Client: The target is the bacterial twitching motility protein PilT: MATYVITPEVALHLVRDGAATPAGHQLPAPTLLRSQLLSLLYGAVRRGELAERDAERALDAVRALRIRLLGDRVLQATAWRIAERLGLPDTLDAEYLALTRLQADALVTLDPALAAAAEGVVPTAPVEVLTGAHRPGGQGRA

The starting minibinder is: NEPLNEEELRDLFIRYVRYYAEEAGLSKAFVDAFLAYLEENRERFLEEFAPLDEDEFDRKFRVLFRAFARAKAAQ

A model of the two together, with the target as the first chain:
Amino acid sequence: MATYVITPEVALHLVRDGAATPAGHQLPAPTLLRSQLLSLLYGAVRRGELAERDAERALDAVRALRIRLLGDRVLQATAWRIAERLGLPDTLDAEYLALTRLQADALVTLDPALAAAAEGVVPTAPVEVLTGAHRPGGQGRA
Amino acid sequence: NEPLNEEELRDLFIRYVRYYAEEAGLSKAFVDAFLAYLEENRERFLEEFAPLDEDEFDRKFRVLFRAFARAKAAQ
């Protein structure tokens, strides 16, 4: 059993294939994920990339994943310091890095920019650790 | 408003121990030892910490952290 921080795009990836609940892993995320997911789906509907009905179904499916939404003052402090160190324009990506650093084995993301930001800060793992359990995700971690 | 349950407390302890240990330059071995100590005494700490708001939690945790770190340094 491993603990993976996931992003909104990863949550959508997991539900898009109609896959069963990810096998035996804990999936924490910052409480920010809920707002970002809503904004992402709204934008896709506005651009004509997704029907409104399908956005509603995606929200319901992500809620069914039972993601552990977490937030507290030490996460805020850690996110601030990571954002400062990396020169980020805001703290949003840093919240995912902070939660990974304090409570998870790795970050799973589909965003190349966030994956690049994670380098030297936290371990990352490919999305395949969540969908098939083809490789143990925890072998390279402390 | 609701007191922390065991799962929520354990999650907070993990983050708080790691945060303050990093700030103090303390090792992974220290982190593991402190988390084990907290788990061994989980019923006591649930009772003591579960009803606290975030400011009270932080203040009480920092006292506990310093006491544990001081005890480890004496070894």

Consultant: Every structure and outcome here is a computational prediction, not an assay result.

Client: Binder E7, in the first helix, forms a salt bridge with target R68. Could E7D cost the binder some grip?

Consultant: No, the predicted grip stays as before. The shorter D7 hardly reaches R68, suggesting that this bridge is dispensable. The starting design remains the incumbent, our best so far.

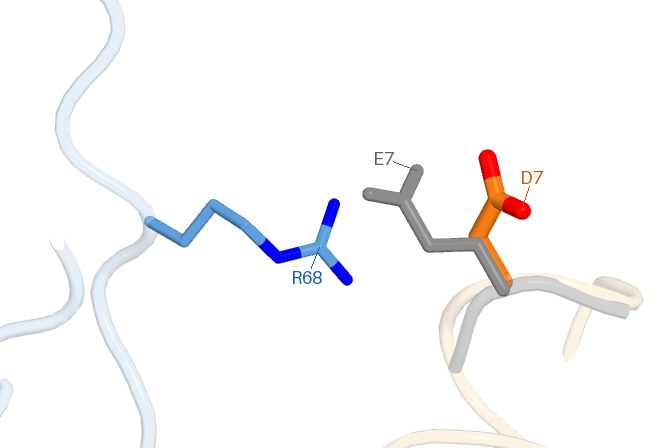
E7D beside target R68, with the old side chain gray, the new one orange and the target blue. Each close-up shows one of several predicted models, with close polar atoms joined by dashes; some don't hold up in repeat predictions, and the text doesn't count them.

Client: Binder L12 rests against target D72. Binder R15 bridges to D72, hydrogen-bonds to Q103 and packs against L75 and L102. With L12V and R15P, should we expect improvement?

Consultant: No, expect a steep decline, with no reliable pose. Proline removes arginine's charge and probably distorts the helix, though L12V may contribute.

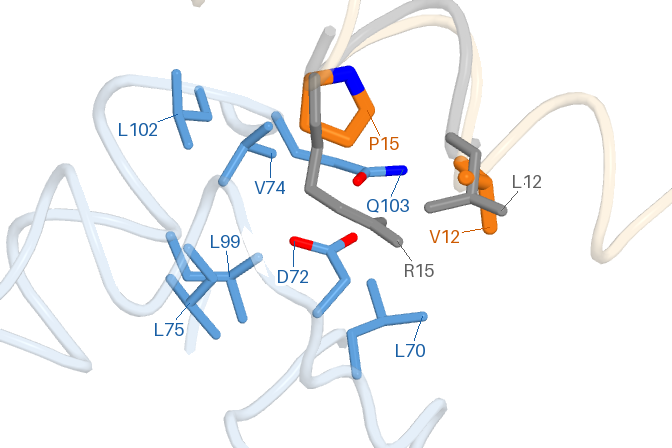
R15P and L12V near target D72, L75, L102 and Q103.

Client: Binder E23 pairs with target R81, and D55, in the third helix, with target R73. Will the E23M, D55E variant bind worse?

Consultant: No, about equally in the prediction, so the incumbent stands. M23 packs against R81, while E55 only grazes R73. Neither salt bridge seems essential, though the effects could offset each other.

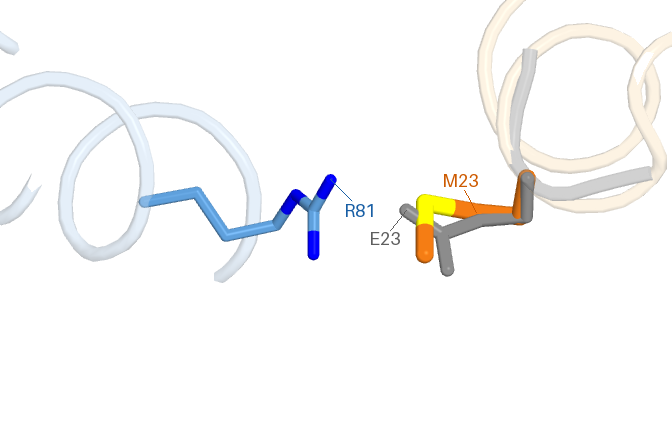
E23M beside target R81.

Client: Binder D11 bridges to target R68, and packs against and hydrogen-bonds to Q103. Is D11N worth pursuing?

Consultant: Yes, it is predicted to bind better and becomes the incumbent. N11 keeps its Q103 contacts, though the R68 bridge goes and binder I14 eases off Q103. Perhaps a neutral amide is cheaper to bury here than a charge.

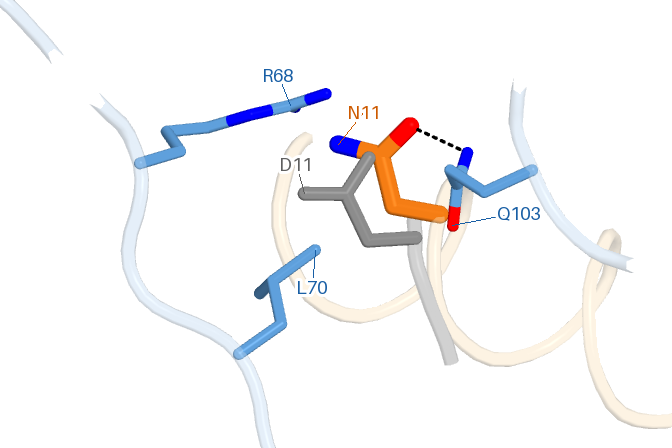
D11N with target R68, L70 and Q103.

Client: Binder L12 lies against target D72, and R15 still holds D72 and Q103 amid L70, L75 and L102. Could L12R with R15G cost some grip?

Consultant: Yes, the modelled grip loosens greatly. R12 only brushes D72, and G15 scarcely meets the target. Glycine probably leaves arginine's space empty and destabilizes the helix, but this round cannot separate the substitutions.

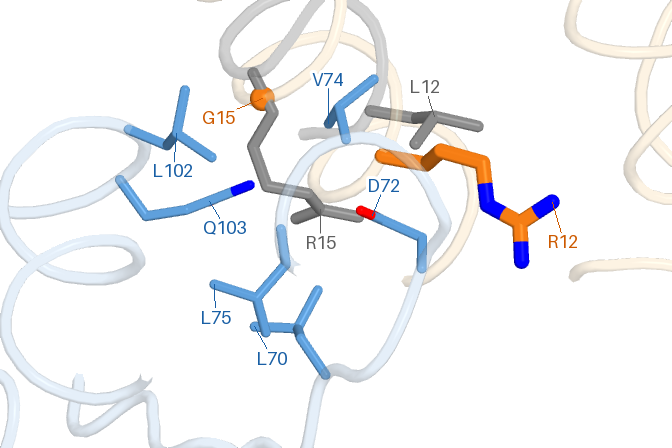
R15G and L12R near target L70, D72, L75, L102 and Q103.

Client: Binder Y16 packs against target R73 and V74. Binder R18 lies on target L102 and hydrogen-bonds to its backbone. Should Y16P with R18D improve things?

Consultant: No, expect much weaker binding, and no trustworthy pose emerges. Proline likely disrupts the helix, and aspartate cannot donate arginine's hydrogen bond. Either could be responsible.

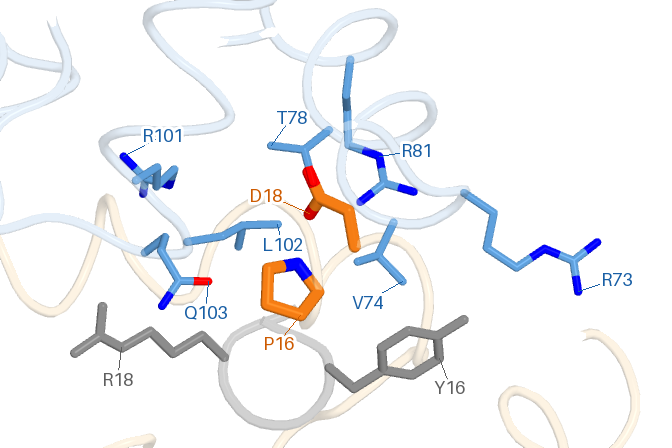
Y16P and R18D overlaid on the earlier pose, near target R73, V74 and L102.

Client: Binder E22 and E23 form salt bridges with target R101 and R81, respectively. Will E22Q with E23R bind worse?

Consultant: Yes, far worse by prediction. Q22 makes little contact with R101, and R23 puts a positive charge beside R81. Lost attraction and added repulsion plausibly combine.

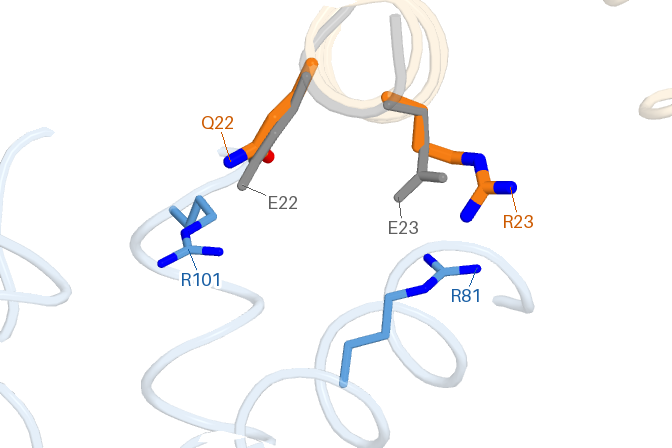
E22Q and E23R facing target R101 and R81.

Client: Binder I14 now just skims target L102 and Q103, while E23 bridges to R81. Is I14M with E23I worth pursuing?

Consultant: Yes, computed binding improves, and both substitutions enter the incumbent. M14 packs against Q103 and I23 against R81, although binder N11 loses its hydrogen bond to Q103. Added nonpolar packing may explain the gain, but neither substitution can claim it alone.

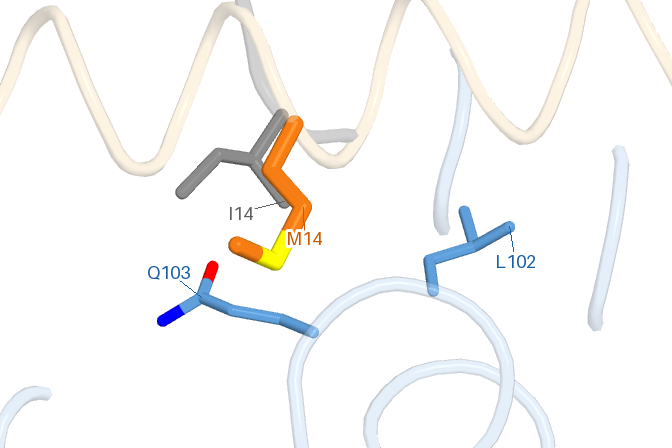
I14M beside target L102 and Q103.

Client: Binder R15 retains its network around target D72 and Q103, and D58 packs against and bridges to target R73. Could R15M with D58Y cost some grip?

Consultant: Yes, the predicted grip loosens sharply, leaving no dependable pose. Methionine suits a helix but lacks arginine's polar tip, and tyrosine lacks aspartate's charge, so lost charge pairing is a likely cause.

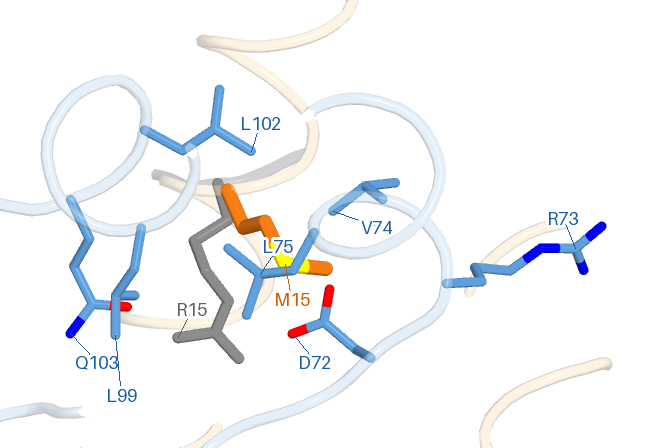
R15M overlaid on the earlier pose, near target D72, L75, L102 and Q103.

Client: Binder R18 still packs on target L102 and bonds to its backbone. With R18H, should we expect improvement?

Consultant: No, expect a large decline. H18 keeps those interactions, and binder N11 even regains its bond to target Q103, so the contacts don't explain it. Arginine's length or charge may matter.

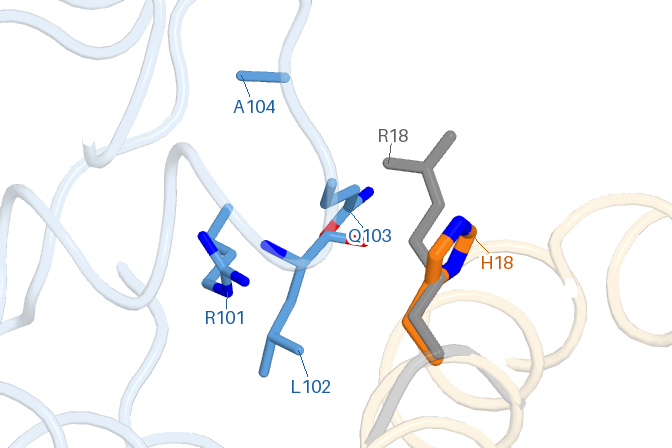
R18H beside target R101, L102, Q103 and A104.

Client: Binder F45, in the second helix, has no lasting target contact. Will F45Y bind worse?

Consultant: No, about equally in the model. Y45 also stays off the target, so its hydroxyl presumably adds nothing to the interface. It is not carried forward.

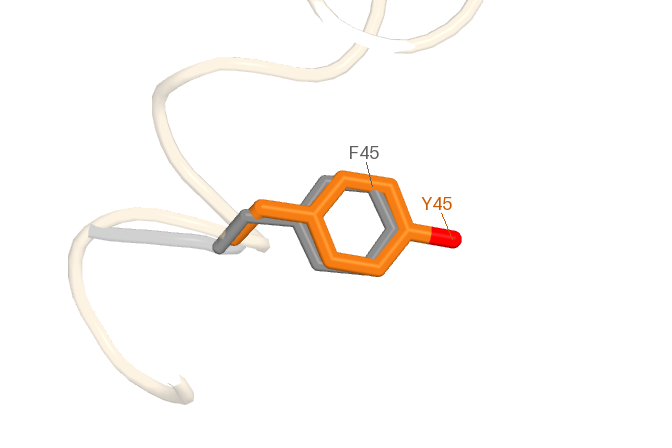
F45Y, with no target residue close enough to draw.

Client: Binder E22 pairs with target R101, and D58 with target R73. Is E22T with D58A worth pursuing?

Consultant: No, it is predicted to bind far worse, and the pose changes. T22 now meets target E9, L12, H13 and L110, its backbone bonding to target R16, while A58 has no stable contact. The acids may together help hold the original pose.

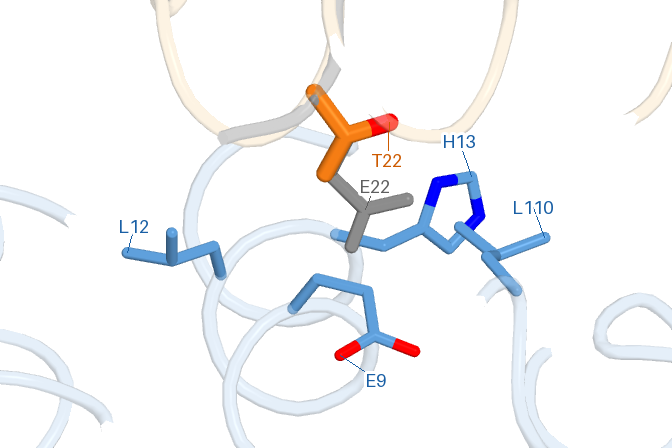
E22T by target E9, L12, H13 and L110, with the old binder overlaid on the new pose.

Client: Neither binder A24 nor K72 consistently touches the target. Could A24E with K72Q cost some grip?

Consultant: No, the predicted grip tightens, and this becomes the incumbent. E24 and Q72 also lack steady contacts, so the interface offers no explanation. A more negative binder might suit this arginine-rich site, but that is conjecture.

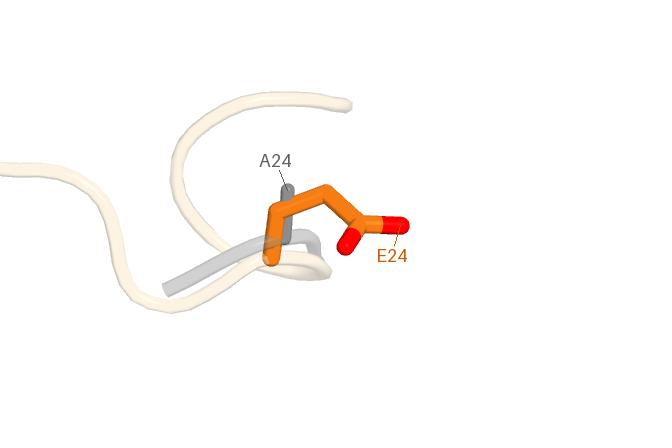
A24E, with no target residue close enough to draw.

Client: Binder Y19 packs against target V74, A77 and L102. Should we expect Y19M to improve the binder?

Consultant: No, expect a large drop. M19 keeps V74 and A77 but loses L102. Binder N11 and M14 leave target Q103, and R15 leaves L75, while E22 gains target T78, I82 and R85. Tyrosine may be needed to seat the helix.

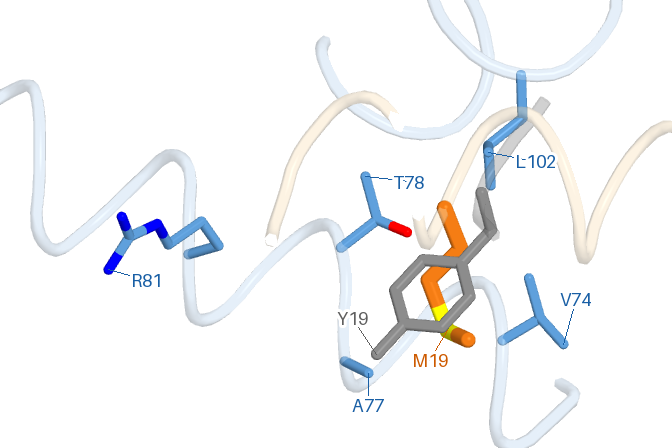
Y19M among target V74, A77, T78, R81 and L102.

Client: Binder Y19 covers that same patch, and E54 packs against target R73 and hydrogen-bonds to its backbone. Will Y19F with E54D bind worse?

Consultant: Yes, worse in the prediction. F19 preserves the packing and binder L12 settles against target D72, but D54 hardly reaches R73. The shortened acid is the likelier cause, though the missing hydroxyl could also matter.

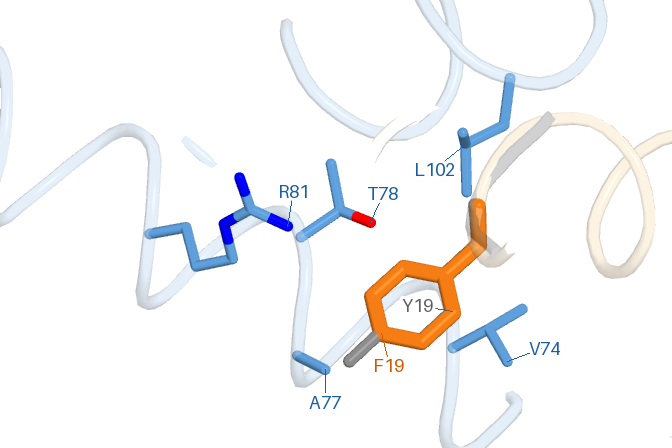
Y19F among target V74, A77, T78, R81 and L102.

Client: Binder E54 keeps that hold on target R73 in the incumbent. Is E54K worth pursuing?

Consultant: No, computed binding is far worse, with no convincing pose. Lysine cannot accept the backbone hydrogen bond and probably repels R73. Together with the previous round, this suggests a need for both reach and negative charge.

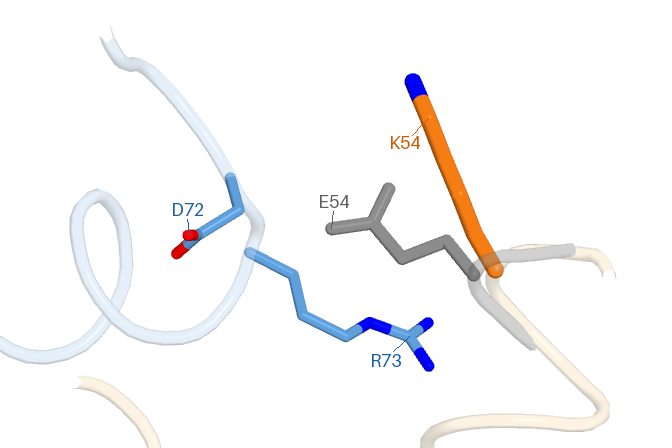
E54K overlaid on the earlier pose, beside target D72 and R73.

Client: Binder M14 packs against target Q103. Could M14N cost some grip?

Consultant: Yes, the modelled grip loosens greatly. N14 only grazes target L102, and binder R18 loses its bond to that backbone. A short polar side chain probably cannot supply the packing that supports this stretch.

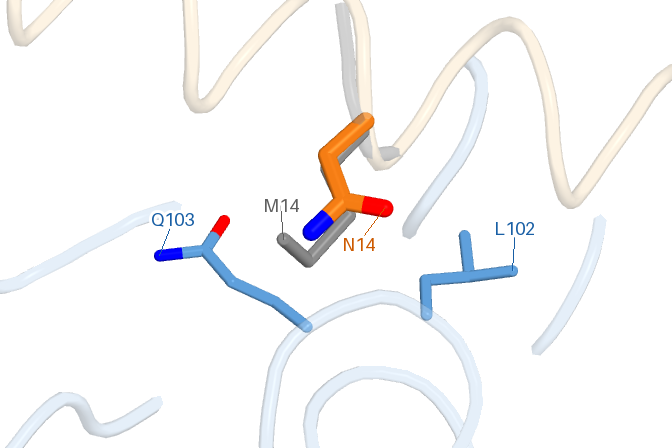
M14N beside target L102 and Q103.

Client: Which design comes out best overall?

Consultant: The incumbent carrying D11N, I14M, E23I, A24E and K72Q, predicted to bind far better than the start and with a confidently modelled interface: NEPLNEEELRNLFMRYVRYYAEIEGLSKAFVDAFLAYLEENRERFLEEFAPLDEDEFDRKFRVLFRAFARAQAAQ

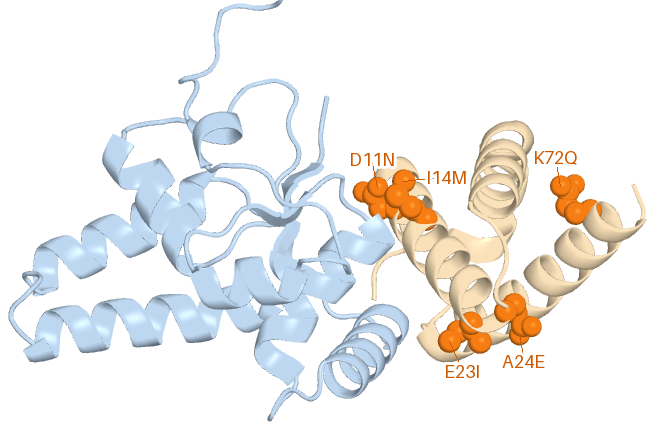
The final complex, with the target pale blue, the binder pale orange and changed side chains as orange spheres.

Client: What does this target want from a binder?

Consultant: The predictions favor an intact first helix carrying most of the interface. Binder R15 pairs with target D72 and bonds to Q103 amid L70, L75 and L102, although it was never changed alone. Binder R18 meets the target's L102 backbone, and tyrosines at 16 and 19 cover target V74, with Y19 also reaching A77 and L102.

Beside target Q103, they favor a neutral amide at binder position 11 and a long nonpolar side chain at 14. Acids suit binder position 22, facing target R101, and positions 54 and 58, facing R73, with glutamate's reach preferred at 54. Position 23 can trade its salt bridge for nonpolar packing on target R81, and the bridges from 7 and 55 look less important.

They disfavor proline or glycine in the binding helix, positive charges facing target R73 or R81, and removing the acids at binder positions 22 and 58 together. Asparagine at 14, histidine at 18 and methionine at 19 are each predicted to weaken binding greatly.